User: The target is mRNA interferase, with this sequence: MVARRYVPERGDIVWLDFEPTRGHEQGGKRPALVVSRRIYNAKTGLALVCPITSRSKGYGFEVALTASGGIQGVVLSDHVRTLDWRVRHAAYIESVDTTVIDEVEAKLRTLIEA

The starting minibinder is: SIRRRLARAALRVARRNARTPAARRAVRRAERESRSGRGDSLKLIFLAGVLFPELDEALDRFLRSQ

Predicted starting complex, target first:
Amino acid sequence: MVARRYVPERGDIVWLDFEPTRGHEQGGKRPALVVSRRIYNAKTGLALVCPITSRSKGYGFEVALTASGGIQGVVLSDHVRTLDWRVRHAAYIESVDTTVIDEVEAKLRTLIEA
Amino acid sequence: SIRRRLARAALRVARRNARTPAARRAVRRAERESRSGRGDSLKLIFLAGVLFPELDEALDRFLRSQ
């Protein structure tokens, strides 16, 4: 059987499954922006992602998504996480405009260089 | 674990290839996280690869050799 498996790529928005954790947290699909390149993701089984939320709080690490896609909201660039994209069943939604990924990277740079 | 070994190898590659002061600071931060045992050195190394071209190129070559 020829398996077609999506491998996350820098600039992709993906659904990720989050299992309920201890307590009353709700599981479900949540969107995130992939910031690591496909070669890293394929070879490690991991991806660096920033979560996306529809609820802007107006703080400086939010990066607004463009209006041209199905996913609305802001990228939380300071909430970068490493996760196993296979376990989380990453599913492609869309790719962001390059201005979005560039702005997220600029904010990430301030965190690393601080 | 396999991921921990990968992180250590990637850290060595990044250290050898960091050419700018900013890239060197990022690698040193990843090294400190590795020694502290907090376990996020792989995140920091690959984030540095995202942000610094000389590390991106070196880590890309390393990963392709794996």

Advisor: All structures and binding effects here are model predictions, so experiments might show something different.

User: What does D56→V do to the binder?

Advisor: D56, in the binder's fourth helix, lies against target R37 and forms a salt bridge with it. The swap is predicted to be strongly deleterious. The variant has no reliable pose, but valine cannot pair with arginine's charge, which probably explains the loss. The start remains the parent, the design on which the next swap is made.

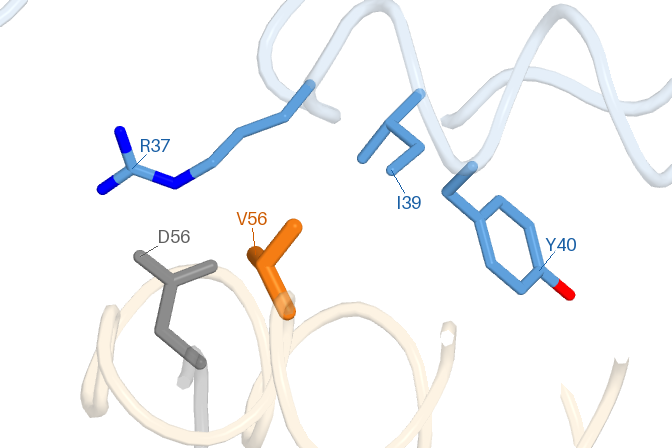
D56→V beside target R37, I39 and Y40, with the old side chain gray, the new one orange and target residues blue. Dashes in these pictures mark polar contacts in a single prediction; a bond that most other predictions lack is treated as absent in the text.

User: What about R64→W in the same helix?

Advisor: Binder R64 rests on target I39. Tryptophan is inferior by the score, so the parent stays. The complex is too uncertain to show why.

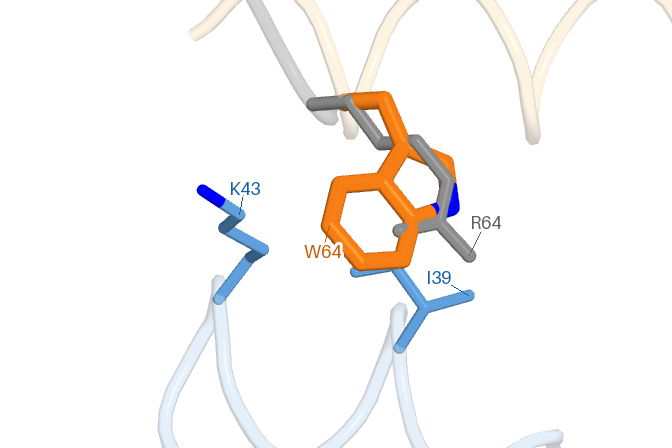
R64→W with target I39 and K43.

User: How does F52→V fare?

Advisor: F52 sits in a binder loop and only grazes target R109, I112 and E113. This swap is predicted to be deleterious and is dropped. No dependable pose emerges, though short, branched valine may fill the space around the loop poorly.

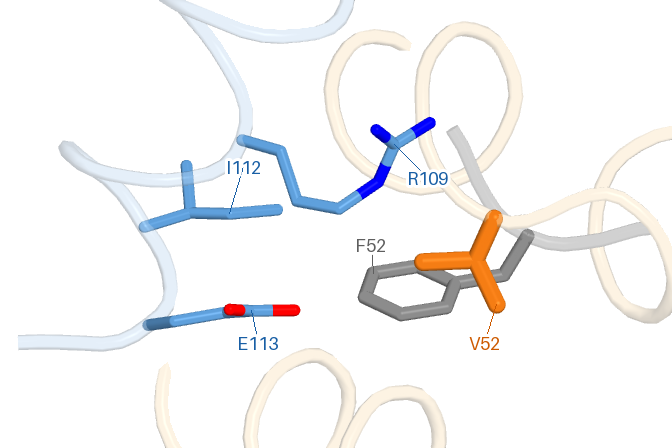
F52→V near target R109, I112 and E113.

User: And L42→V?

Advisor: L42, in the binder's third helix, makes glancing contact with target L46. The prediction is neutral, leaving the parent unchanged. Valine also just brushes L46, so the interface probably changes little.

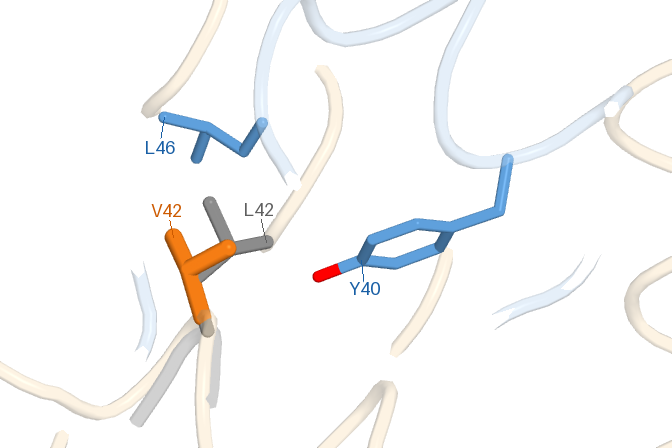
L42→V alongside target Y40 and L46.

User: What happens with L63→D?

Advisor: From the fourth helix, binder L63 leans on target I39, Y40 and K43. By the score, aspartate is far inferior, and it is not kept. The binder cannot be placed with confidence. A likely cause is that a short, charged group is a poor partner for the nonpolar surfaces that leucine covers.

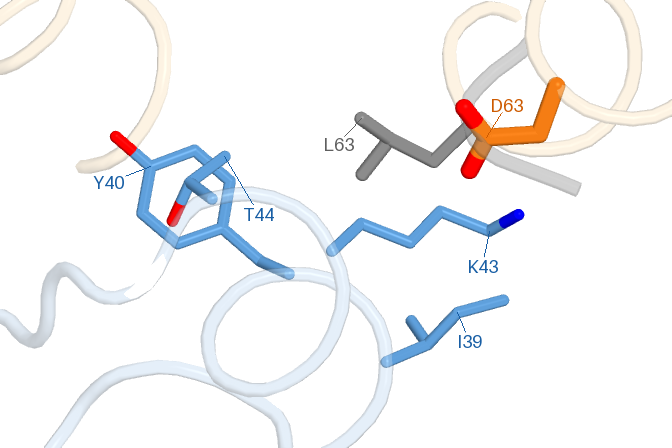
L63→D with target I39, Y40, K43 and T44.

User: Back in the loop, what does F52→L do?

Advisor: The parent's F52 skims target R109, I112 and E113. Leucine comes out about level and is not carried forward. It retains only a faint contact with E113, which suggests that a fairly large nonpolar side chain is enough here, with or without a ring.

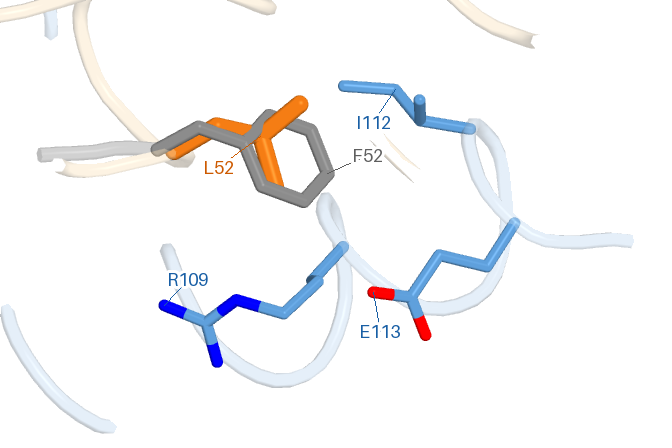
F52→L near target R109, I112 and E113.

User: How about L63→Y?

Advisor: Binder L63 still sits against target I39, Y40 and K43. Tyrosine is superior by the score, and this variant becomes the parent. Y63 contacts target Y40, K43 and T44. Elsewhere, binder F46 gains packing against target S36, L46 and A47, while binder A22 leaves target E113 and binder L47 leaves target I112. The ring may suit this patch and also seat F46 more closely.

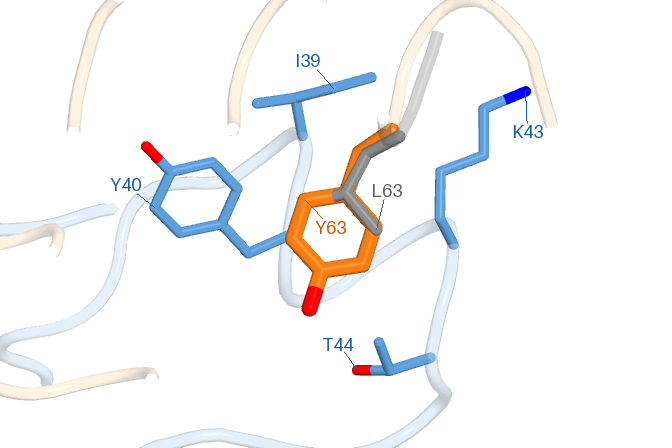
L63→Y among target I39, Y40, K43 and T44.

User: What does L42→I do on that parent?

Advisor: Binder L42 scarcely reaches target L46. The swap is predicted to be strongly beneficial, so I42 joins Y63 in the parent. Isoleucine packs against L46, although a backbone hydrogen bond between binder D56 and target Y40 is lost, as is the packing of binder D60 on target R37. Shape seems to matter: isoleucine is leucine's size but branches nearer the backbone, while valine shares that branching and may lack the reach.

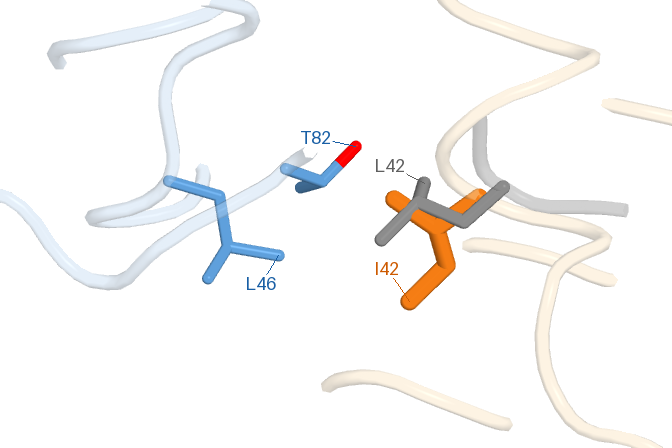
L42→I beside target L46 and T82.

User: What comes of F46→D?

Advisor: F46, in the binder's third helix, nestles among target S36, Y40, T44, L46 and L48. Aspartate is far inferior by the score, and F46 stays. There is no trustworthy pose for the variant. Presumably it gives up the ring's broad packing and puts a charge where shedding water is costly.

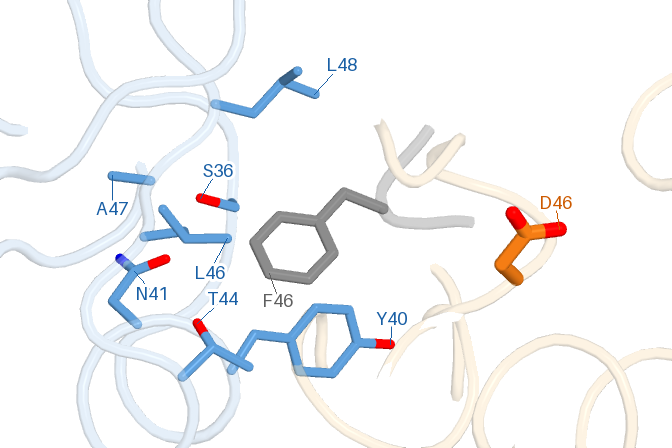
F46→D laid onto the parent's pose, with target S36, Y40, N41, T44, L46, A47 and L48.

User: And the round with R64→L?

Advisor: In this parent, R64 touches target I39 and lies near the like charge of target R37. A strongly deleterious effect is predicted, so arginine is retained. Leucine still touches I39, and binder R3 now approaches another positive residue, target R86. That repulsion might contribute, but the contacts do not explain so large a loss.

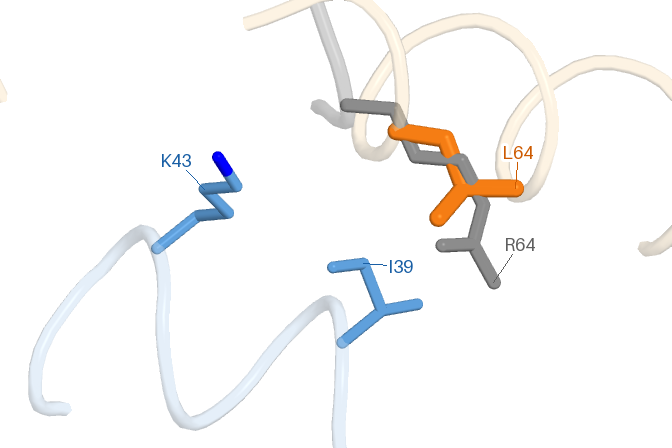
R64→L with target I39 and K43.

User: What about R25→K?

Advisor: R25, in the binder's second helix, has no lasting contact with the target. The swap is predicted to be neutral and is not adopted. Lysine finds no steady partner either, though binder D60 again lies against target R37. Keeping the same charge outside the interface probably disturbs little.

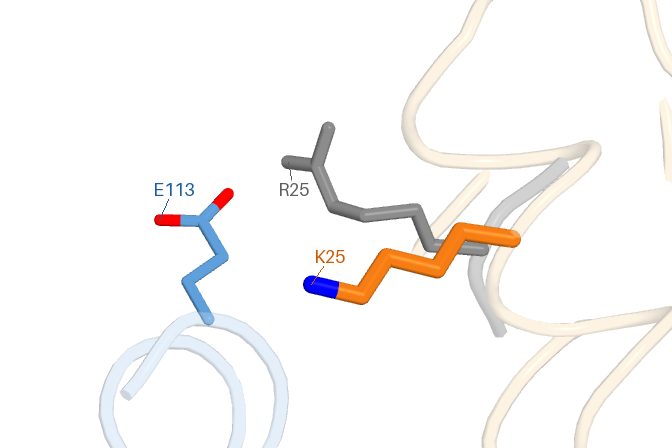
R25→K shown with target E113.

User: How does K43→S on the binder turn out?

Advisor: Binder K43, in the third helix, lightly touches target L48, V80 and T82. Serine is inferior by the score, so the parent stands. It forms a hydrogen bond to T82, while binder R3 moves near the like charge of target R86. The new bond apparently does not make up for that approach or for the loss of lysine's reach.

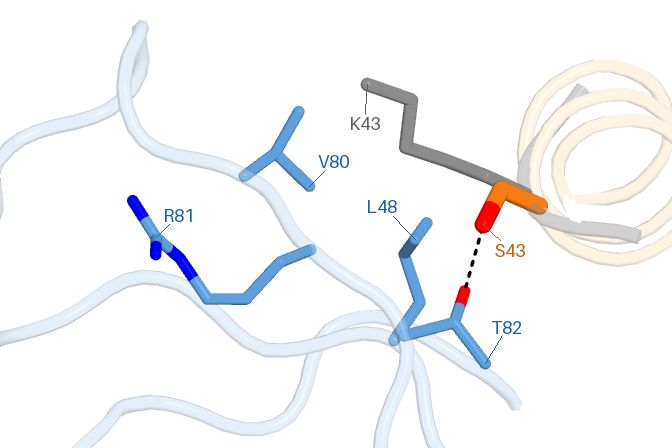
Binder K43→S beside target L48, V80, R81 and T82.

User: What does Y63→W do?

Advisor: Binder Y63 lies against target Y40, K43 and T44. Tryptophan is predicted to be strongly deleterious and is set aside. It touches the same residues, but binder L59 loses contact with target Y40, while binder V50 meets target V35 and binder F52 meets target I112. The larger ring may shift the binder into a poorer overall fit.

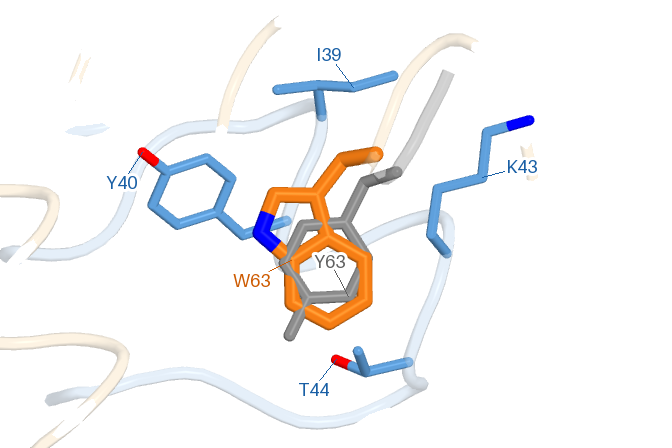
Y63→W among target I39, Y40, K43 and T44.

User: And F52→D?

Advisor: Binder F52 now just brushes target R109 and E113. The variant is far inferior by the score, leaving the parent as it is. D52 has no steady target contact. Binder L51 loses its packing with target E105 and L108, and binder F46 with target L46, although the backbone hydrogen bond between binder D56 and target Y40 returns, as does the packing of binder D60 on target R37. Taken with valine and leucine, this suggests that nonpolar bulk at 52 helps position neighboring interface residues.

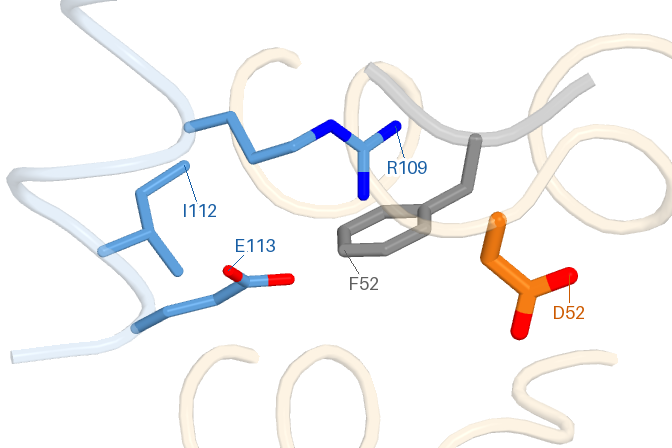
F52→D near target R109, I112 and E113.

User: What happens with V50→F?

Advisor: V50, in the binder's third helix, rests on target E105. Phenylalanine is predicted to be beneficial and enters the parent. Its ring reaches target R10, V35, I101, V104, E105 and L108, probably filling a largely nonpolar hollow that valine leaves open. Binder D56 gains a salt bridge to target R10 and a backbone hydrogen bond with target Y40. Binder D60 settles against target R37, while binder L47 loses target L108.

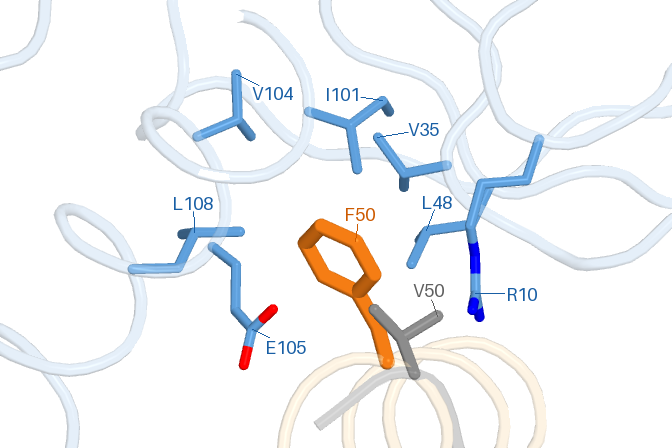
V50→F with target R10, V35, L48, I101, V104, E105 and L108.

User: How about I2→R?

Advisor: I2, in the binder's first helix, makes no persistent target contact. By the score, arginine is about equal, and it is not carried forward. It forms a hydrogen bond to the backbone of target K43, but such a bond may offer little beyond the bonds to water that it replaces.

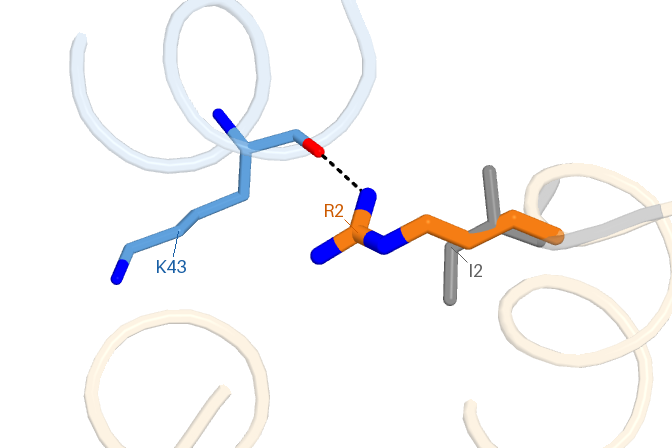
I2→R beside target K43.

User: Which design ranks highest overall?

Advisor: The one carrying L42→I + V50→F + L63→Y. It is far superior to the start by the score, and its interface is predicted with confidence. Its sequence is: SIRRRLARAALRVARRNARTPAARRAVRRAERESRSGRGDSIKLIFLAGFLFPELDEALDRFYRSQ

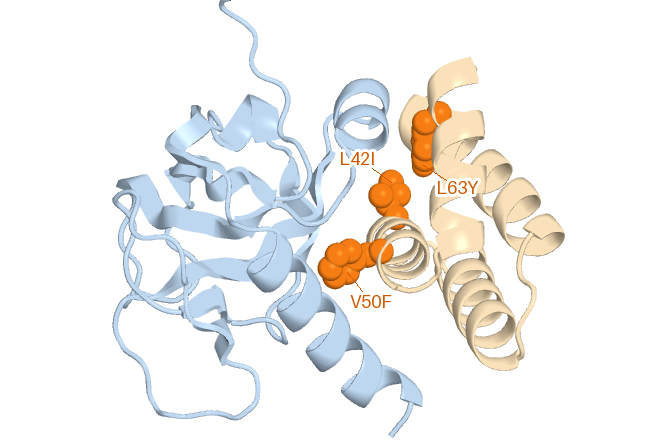
The whole final complex, with the target pale blue, the binder pale orange and the side chains from L42→I + V50→F + L63→Y as orange spheres.

User: What does this target want from a binder?

Advisor: The predictions favor closely fitted nonpolar side chains along the binder's third helix. Isoleucine at 42 meets target L46, phenylalanine at 46 covers the patch around target Y40 and L48, and phenylalanine at 50 reaches toward target V35, I101 and V104. Binder L51 adds packing along the target helix bearing L108 and I112.

On the fourth helix, they favor aspartate at 56, paired with target R10 and R37, and tyrosine at 63, against target I39, Y40, K43 and T44. Salt bridges from binder D60 to target R37 and from binder R3 to target D84 also appear in the model, though no swap tests them directly.

The predictions also favor keeping binder K43, R64 and a sizeable nonpolar residue at 52, despite their modest contacts. They argue against aspartate at 46, 52 or 63, valine at 52 or 56, serine at 43, leucine at 64 and tryptophan at 63 or 64. Extra bulk appears to help only where it fits, and an added hydrogen bond alone does not ensure better predicted binding.